Mutating a minibinder against a DUF4440 domain-containing protein

The target is a DUF4440 domain-containing protein from Actinomycetota.

Target sequence: MSEKQIIIDSLKSMYKAFEDRDRQKFDLFLDETVTTWESPLPTLLLNKGELDSYRDGRDASGSRPDEVSLSISEEVVTVLDDVAIARYIFTVEVPNTESVLNRVTDVLTKSDDNWKIIHHHCERMN

Starting binder sequence: NEIEEELDAFFARAVNVFEFMFKNADEDSREEIEEMFRLILQLYIELRRKLEEDDDEDDEEDEEELEELFEKFKRAFQRFILSFMVFA

Predicted structure:
Amino acid sequence: MSEKQIIIDSLKSMYKAFEDRDRQKFDLFLDETVTTWESPLPTLLLNKGELDSYRDGRDASGSRPDEVSLSISEEVVTVLDDVAIARYIFTVEVPNTESVLNRVTDVLTKSDDNWKIIHHHCERMN
Amino acid sequence: NEIEEELDAFFARAVNVFEFMFKNADEDSREEIEEMFRLILQLYIELRRKLEEDDDEDDEEDEEELEELFEKFKRAFQRFILSFMVFA
């Protein structure tokens, strides 16, 4: 299996973990230094701790939909030694609601035979 | 009644979500968040108005209109969440 396909499969597993409400499994794909840049946020979340704090607030607010389907498509993955850039369309679906599409860029590093995200940029398209 | 309780509980959730998203949004996103929430608020106000009038004049046409309006309110809230939630 190619490194590109390994990375794509890892990203799919990560989003499946979100659907399953399994934050521990989701976070297996994140480096402790991961930075997060999302469309509505005013600044970059600088590490895992800041992402955790944001997600705790999100979950306490009741923002999470009861059912959600997450998928990725149109993947373009570039691998250079132990660094990779994965670009893809990220689709969010809930019943009876128009899908939301996002452009995502993930930068990953390989450490101990595992690919982990060090930067996530998500920009809403519609 | 039960539909009023469900509506008010759902709206209370919508207010909590709005406050979280507004607090954590950049200035440009805040205007869009307010615009989308204004629609949710308008639908809530219309639903409350119809519920108070319906109690006075019980009829089946009003029940069907209420159900359609309530579904529209729920869809507006779902669209709001999808537009501004971080899925991480």
């Amino acid at each position: 299996m190619s490194e590109k396909q390994i990375i794509i499969d890892s990203l799919k597993s990560m989003y499946k973990a979100f659907e399953d409400r399994d934050r521990q499994k989701f976070d297996l794909f994140l480096d402790e230094t991961v930075t997060t840049w999302e469309s509505p946020l005013p600044t970059l979340l600088l590490n895992k701790g800041e992402l955790d704090s944001y997600r705790d607030g999100r979950d306490a607010s009741g923002s999470r939909p009861d059912e959600v389907s997450l998928s990725i498509s149109e993947e373009v993955v570039t691998v250079l030694d132990d660094v990779a850039i994965a670009r893809y369309i990220f689709t969010v679906e809930v019943p009876n609601t128009e899908s939301v599409l996002n452009r995502v860029t993930d930068v990953l590093t390989k450490s101990d035979d595992n690919w982990k995200i060090i930067h996530h940029h998500c920009e809403r398209m519609n | 009644n039960e539909i009023e309780e469900e509506l008010d509980a759902f709206f209370a959730r919508a207010v909590n979500v709005f406050e979280f998203m507004f607090k954590n949004a950049d200035e440009d996103s805040r205007e869009e968040i307010e615009e989308m929430f204004r629609l949710i608020l308008q639908l809530y106000i219309e639903l409350r108005r119809k519920l108070e009038e319906d109690d006075d004049e019980d009829d089946e046409e009003d029940e069907e209109e209420l159900e359609e309006l309530f579904e529209k309110f729920k869809r507006a809230f779902q669209r709001f969440i999808l537009s501004f939630m971080v899925f991480a």

Every structure and binding outcome here is computed, and none is measured.

Problem 1. With the starting binder as the template, what is the predicted effect of Ala25Leu and Ile81Phe on binding?

Solution. Negative. Leu25 settles against target Pro40, which alanine only grazes, while Phe81 keeps target Pro65 and trades Ser63 for Arg64. Nearby, binder Leu82 and Met85 lose target Val100 and Arg58, respectively. The bulkier ring may disturb its neighbours, though either mutation could be responsible.

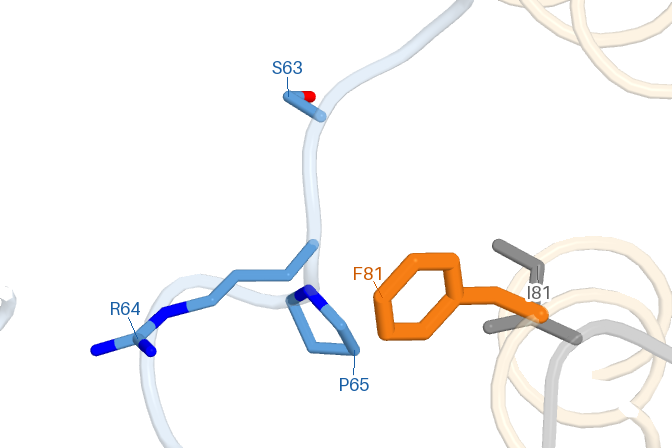
Ile81Phe, with the old side chain in gray, the new one in orange, and target Ser63, Arg64 and Pro65 in blue. In every panel, a dashed line is a polar contact in that particular model; the text follows the consensus of the predictions, so the two can differ.

Problem 2. Is Leu82Tyr with Ser83Ala expected to enhance or reduce affinity?

Solution. It is expected to reduce it. Leu82 lies against target Val94, Thr97 and Val100, whereas tyrosine reaches Phe18, Val68 and Val92. Binder Phe87 loses target Phe18, suggesting that the two binder rings compete for space. Ala83 retains serine's contacts with target Arg124.

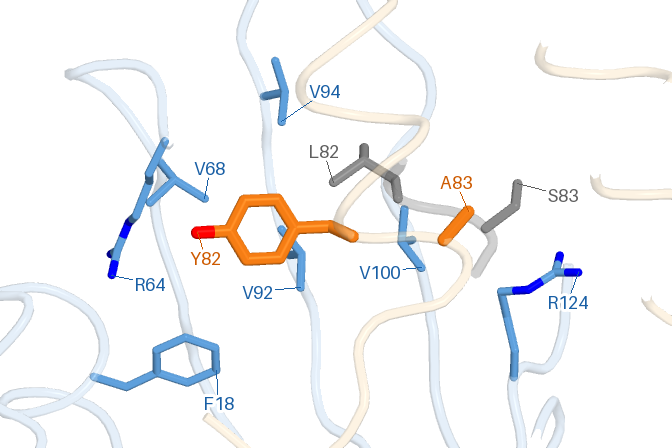
Leu82Tyr and Ser83Ala with target Phe18, Val68, Val92, Val94, Val100 and Arg124.

Problem 3. Could Val17Ser and Phe20His cost the binder some of its grip?

Solution. Yes, the predicted grip loosens. Ser17 adds a hydrogen bond to target Ser63. His20 keeps target Tyr54, Gly57 and Arg58 and bonds to the Arg58 backbone, but loses Ser61. The new hydrogen bonds may not repay the cost of stripping water from two more polar side chains.

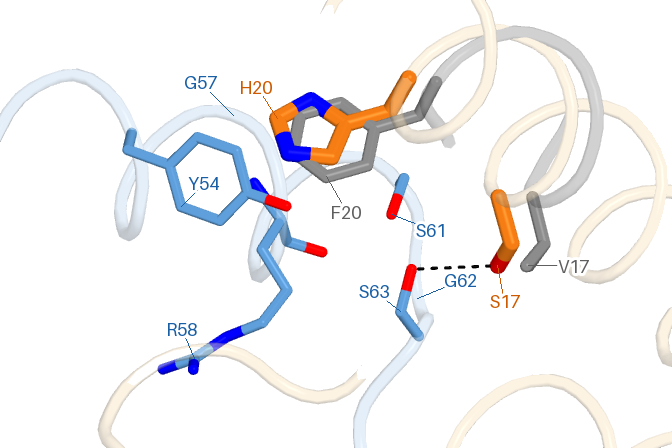
Phe20His and Val17Ser with target Tyr54, Gly57, Arg58, Ser61 and Ser63.

Problem 4. What do Arg13Val and Ser29Tyr do to the modelled strength of the complex?

Solution. They weaken it greatly. Arg13, in the binder's first helix, donates hydrogen bonds to the backbone of target Gly62 and Arg64. Valine touches Gly62, but its side chain cannot make those bonds. Tyr29 keeps target Pro40 and adds Ser39. Losing arginine's hold on the target loop is a plausible cause.

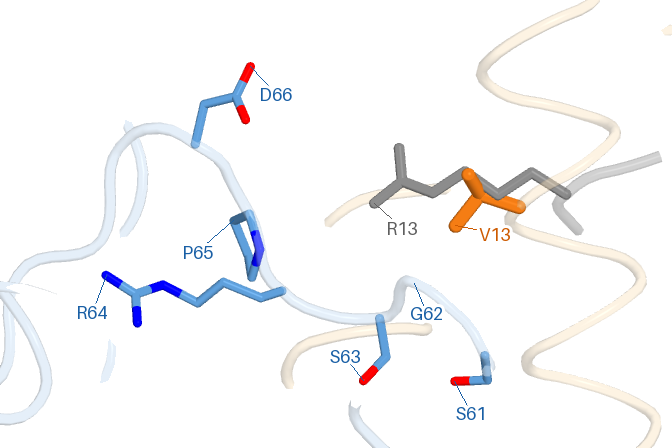
Arg13Val beside target residues Ser61 through Asp66.

Problem 5. For predicted binding, is the design with Ile81Val and Ala88Glu an upgrade or a downgrade?

Solution. A downgrade. Val81 keeps target Ser63 and Pro65. At the binder's tip, Glu88 gains salt bridges to target Arg58 and Arg64, but binder Met85 loses contact with both. The charge pairs may not compensate for that loss and for placing a carboxylate against target Phe18 and Phe26.

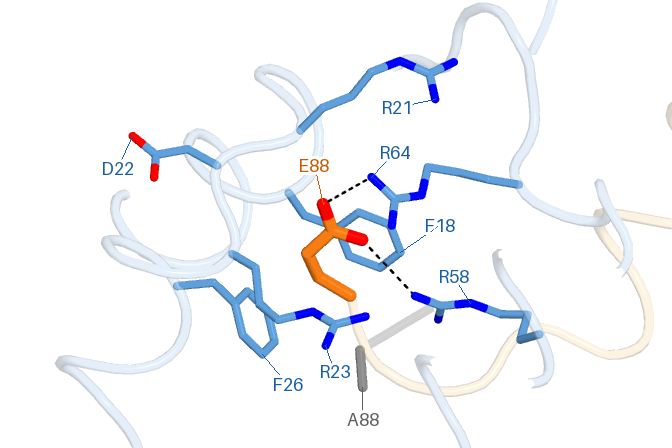
Ala88Glu with target Phe18, Arg23, Phe26, Arg58 and Arg64.

Problem 6. Do Arg13Ala and Phe84Met cost anything in binding?

Solution. Yes, much of the predicted binding is lost. The binder cannot be placed reliably, so there are no new contacts to interpret. In the template, Phe84 only brushes target Pro40 and Arg124, making the removal of arginine's hydrogen bonds the likelier cause, as in design 4.

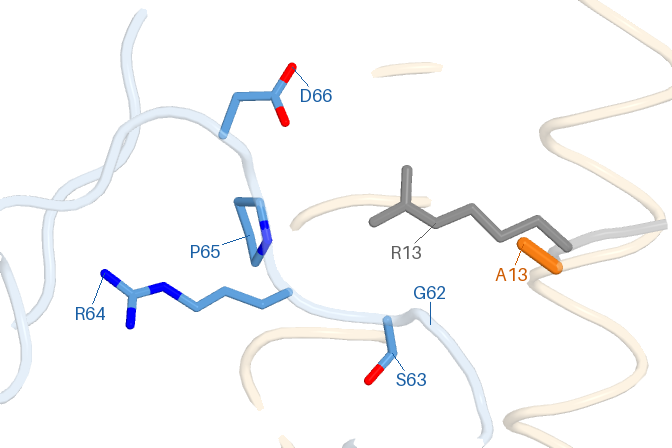
Arg13Ala with target residues Gly62 through Asp66.

Problem 7. What is the computed effect of Ser83His and Phe87Leu on binding?

Solution. Negative. His83 adds a hydrogen bond to target Arg124, but binder Glu32 loses its salt bridge to that residue. Leu87 keeps target Phe18, Phe90 and Val92 while giving up Pro65. Binder Asp26 and Ser29 also lose contacts with target Pro40, so the cost may be spread across the interface.

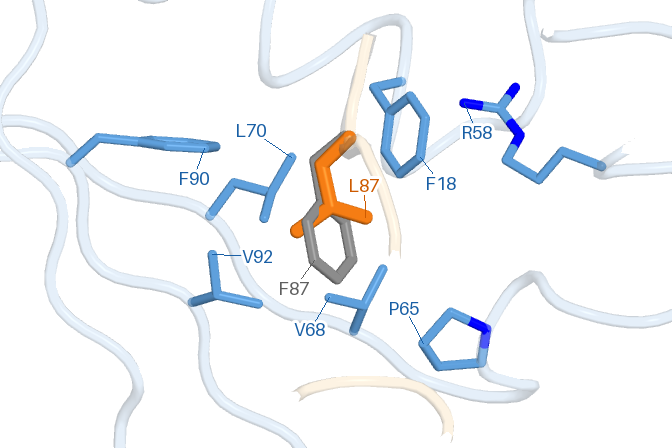
Phe87Leu with target Phe18, Pro65, Phe90 and Val92.

Problem 8. Should Phe20Lys with Ile81His be expected to raise or lower affinity?

Solution. It is expected to lower it sharply. No dependable bound arrangement emerges. In the template, Phe20 covers the target helix from Tyr54 to Ser61, and Ile81 rests on target Ser63 and Pro65. Charged or polar replacements probably suit these packing roles poorly, although their effects cannot be separated.

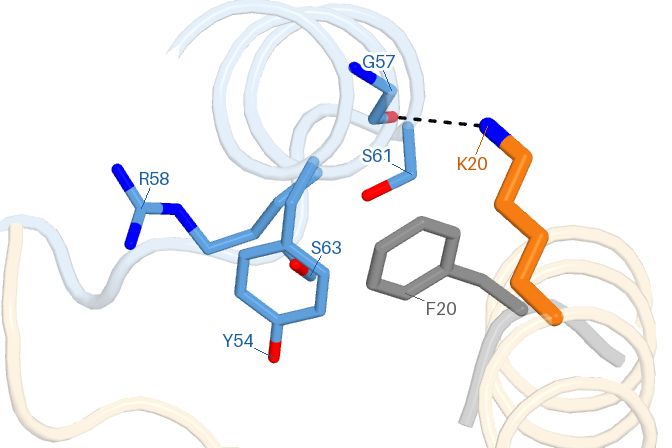
Phe20Lys with target Tyr54, Gly57, Arg58 and Ser61.

Problem 9. Could Ala25Asn and Ala88Phe cost the binder some of its hold on the target?

Solution. No, the predicted hold tightens, and this design becomes the template. Where Ala88 packs only against target Phe26, phenylalanine also reaches Met14, Leu30, Thr36, Leu51, Ile117 and His120. Filling this largely hydrophobic pocket probably drives the gain. However, Asn25 also meets target Pro40, and binder Arg13 gains a salt bridge to target Asp66, so the credit may be shared.

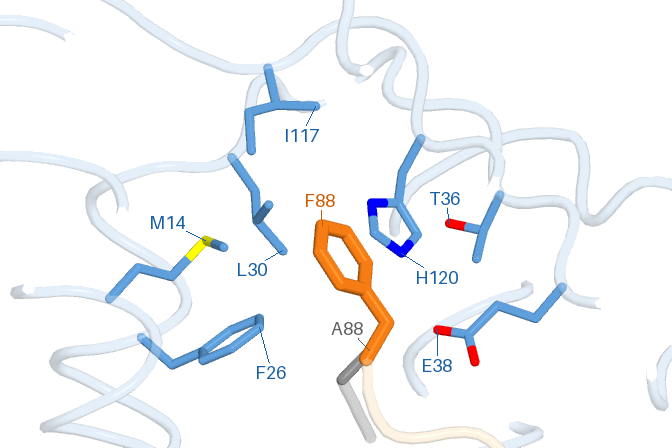
Ala88Phe with target Met14, Phe26, Leu30, Thr36, Ile117 and His120.

Problem 10. What do Val17His and Phe84Ile do to the predicted strength of the complex?

Solution. They weaken it severely. His17 stays against target Ser63 and adds a hydrogen bond, while position 84 still only skims target Pro40. Binder Arg13 and Asn25 lose their packing against target Gly62 and Pro40, respectively. These modest changes do not explain so large a drop.

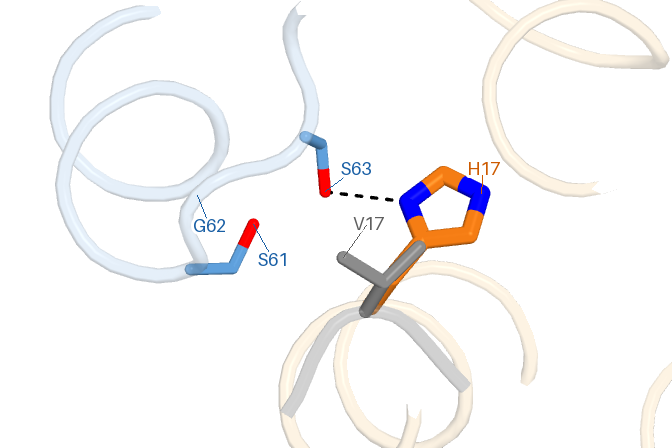
Val17His beside target Ser61, Gly62 and Ser63.

Problem 11. Is the design with Phe20Asp and Phe88Trp an upgrade or a downgrade in modelled binding?

Solution. A steep downgrade. Trp88 keeps the pocket's packing partners and adds target Tyr15 and Val34, with a hydrogen bond to Tyr15. Asp20 retains only target Ser61, abandoning Tyr54, Gly57 and Arg58. Uncovering that helix is the likelier cause, and the value of tryptophan alone remains unknown.

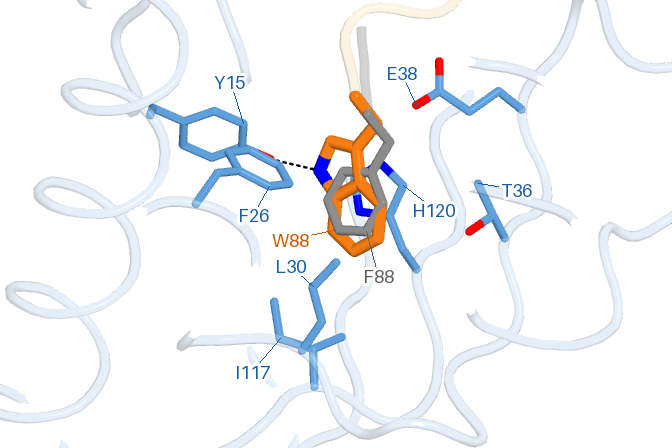
Phe88Trp with target Tyr15, Phe26, Leu30, Thr36, Ile117 and His120.

Problem 12. Is there a binding cost to Val17Ser with Phe87Asp?

Solution. No, predicted binding roughly holds, and the template stays unchanged. Ser17 again bonds to target Ser63. Asp87 keeps target Phe90, loses Phe18 and Val92, and sits near the like charge of Glu38. The contacts do not explain why this is tolerated, though binder Phe88 may anchor the tail well enough.

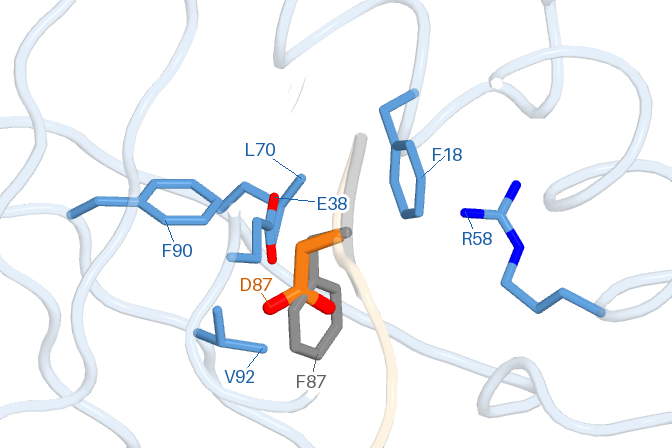
Phe87Asp with target Phe18, Glu38, Phe90 and Val92.

Problem 13. What verdict describes the predicted effect of Asn16Ser and Asp26Ser on binding?

Solution. Positive, and both mutations join the template. Asn16 simply touches target Ser61, whereas serine hydrogen-bonds to its backbone. In the binder's loop, Ser26 keeps target Pro42 and restores the backbone-to-backbone bond with Pro40 seen in the starting binder. Smaller side chains may let both sites fit more closely.

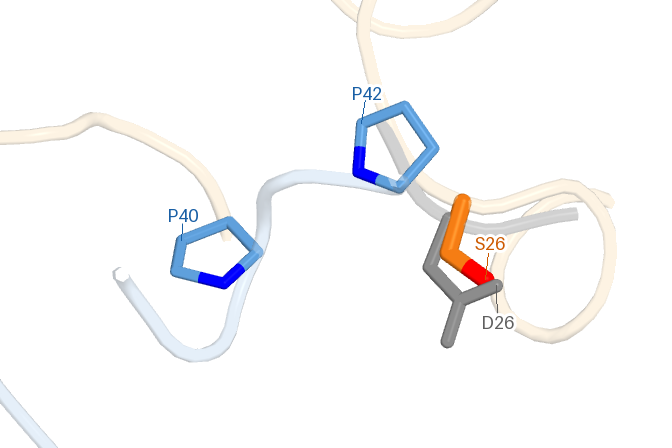
Asp26Ser beside target Pro40 and Pro42.

Problem 14. Are Ser26Val and Phe88Gln together expected to enhance or reduce affinity?

Solution. They are expected to reduce it. Val26 preserves serine's contacts and adds target Leu41. Gln88 keeps target Phe26, Leu51 and His120 but loses Met14 and Leu30. A polar amide is probably a poorer match for this pocket than an aromatic ring.

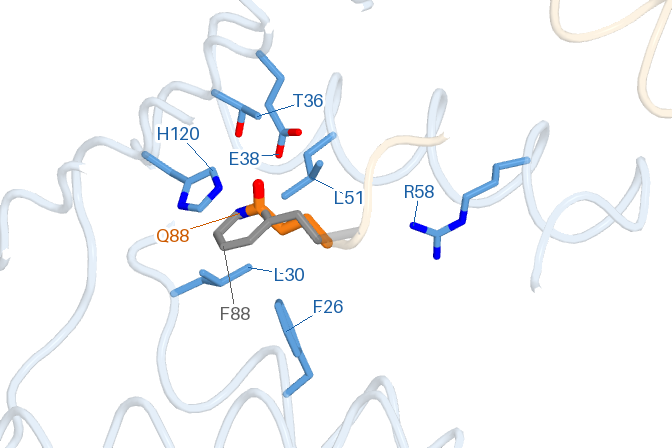
Phe88Gln with target Phe26, Leu30, Leu51 and His120.

Problem 15. Could Lys74Arg and Met85Gln cost the binder any grip?

Solution. No, the computed grip stays about the same, and neither mutation is kept. Binder position 74 makes no lasting target contact with either side chain. Gln85 keeps target Arg58 and Ser63, exchanging Pro65 for a hydrogen bond to the Ser63 backbone. With side chains of similar length, that may be an even trade.

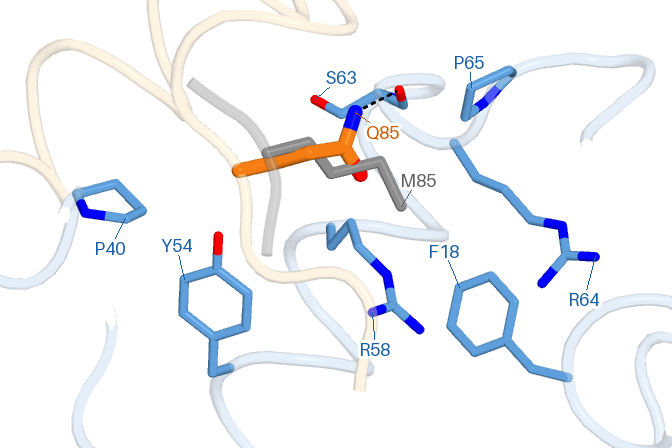
Met85Gln with target Arg58, Ser63 and Pro65.

Problem 16. What do Ser16Leu and Val17Asn do to the computed strength of the complex?

Solution. They weaken it. Leu16 touches target Ser61 but cannot reproduce serine's hydrogen bond. Asn17 bonds to target Ser63 while losing valine's contact with Gly62. Either change could spoil the close fit along this stretch of the target.

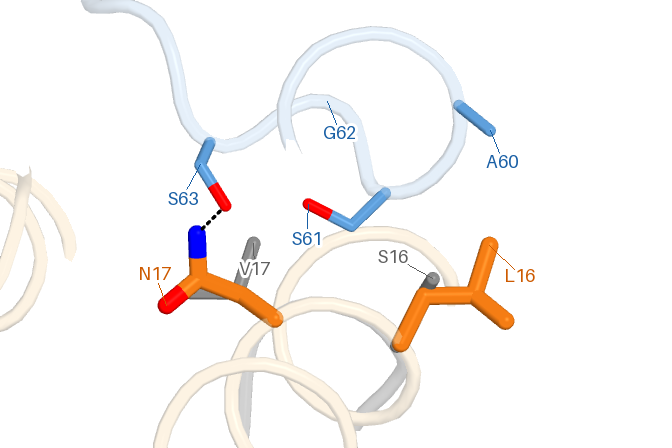
Val17Asn and Ser16Leu beside target residues Ala60 through Ser63.

Problem 17. For predicted binding, is Phe20Leu with Ile81Val an upgrade or a downgrade?

Solution. A major downgrade. Leu20 keeps target Gly57 and Arg58 but misses Tyr54 and Ser61, while Val81 retains isoleucine's partners. Binder Ser16 and Ser26 also lose their hydrogen bonds to the target. This suggests that position 20 needs a broad ring as well as hydrophobicity, although Ile81Val, also present in design 5, may contribute.

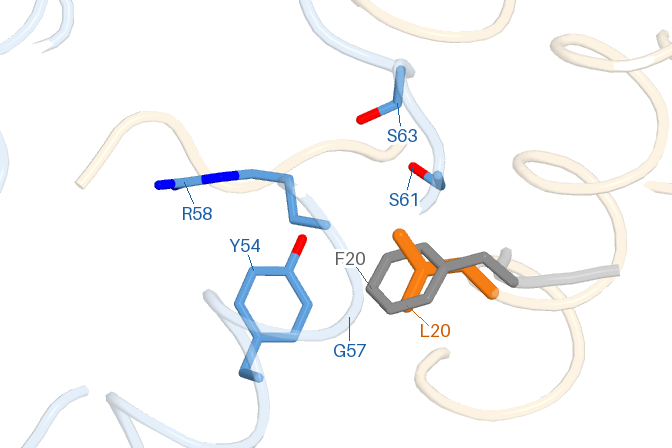
Phe20Leu with target Tyr54, Gly57, Arg58 and Ser61.

Problem 18. Do Arg75Lys and Gln78Ile cost anything in binding?

Solution. No, predicted binding is about level, and the template is retained. In the binder's third helix, Lys75 largely withdraws from arginine's partner, target Asn96, while Ile78 keeps target Val94 and adds Thr97. Binder Leu82 loses that same Thr97, so small gains and losses may cancel.

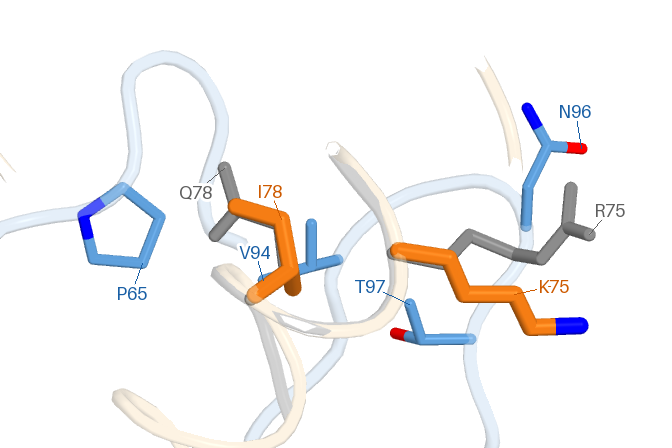
Gln78Ile and Arg75Lys with target Val94, Asn96 and Thr97.

The best design overall is design 13, which carries Asn16Ser, Ala25Asn, Asp26Ser and Ala88Phe. It is predicted to bind better than the starting binder, and its interface is modelled with confidence.

Final binder sequence: NEIEEELDAFFARAVSVFEFMFKNNSEDSREEIEEMFRLILQLYIELRRKLEEDDDEDDEEDEEELEELFEKFKRAFQRFILSFMVFF

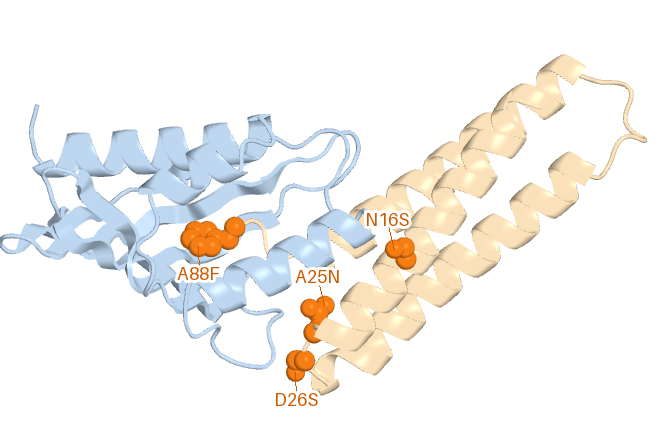
The whole final complex, with the target in pale blue, the binder in pale orange and the side chains that differ from the start as orange spheres.

Because the mutations come in pairs, what this target wants at any one position is an inference. The predictions favor three main anchors on the binder: Phe88 in the hydrophobic pocket around target Met14, Phe26, Leu30 and Leu51; Phe20 across the target helix at Tyr54, Gly57 and Arg58; and Arg13 reaching the target's Gly62 and Arg64 backbone and the charge of Asp66. Around these, they favor small serines at binder positions 16 and 26, Asn25 beside target Pro40, and aliphatic packing from binder Val17, Ile81 and Leu82. Binder positions 74, 75, 78 and 85 accept the replacements tried, and position 87 accepts aspartate alongside Ser17 and Phe88.

The predictions disfavor replacing binder Arg13 or Phe20, putting glutamate or glutamine at 88, or introducing rings at 81 and 82. Binder Phe84 also deserves caution, since both designs that replace it fare much worse despite its scant target contact. Finally, they give little support to trading hydrophobic packing for an extra hydrogen bond or salt bridge, an exchange that at best breaks even here.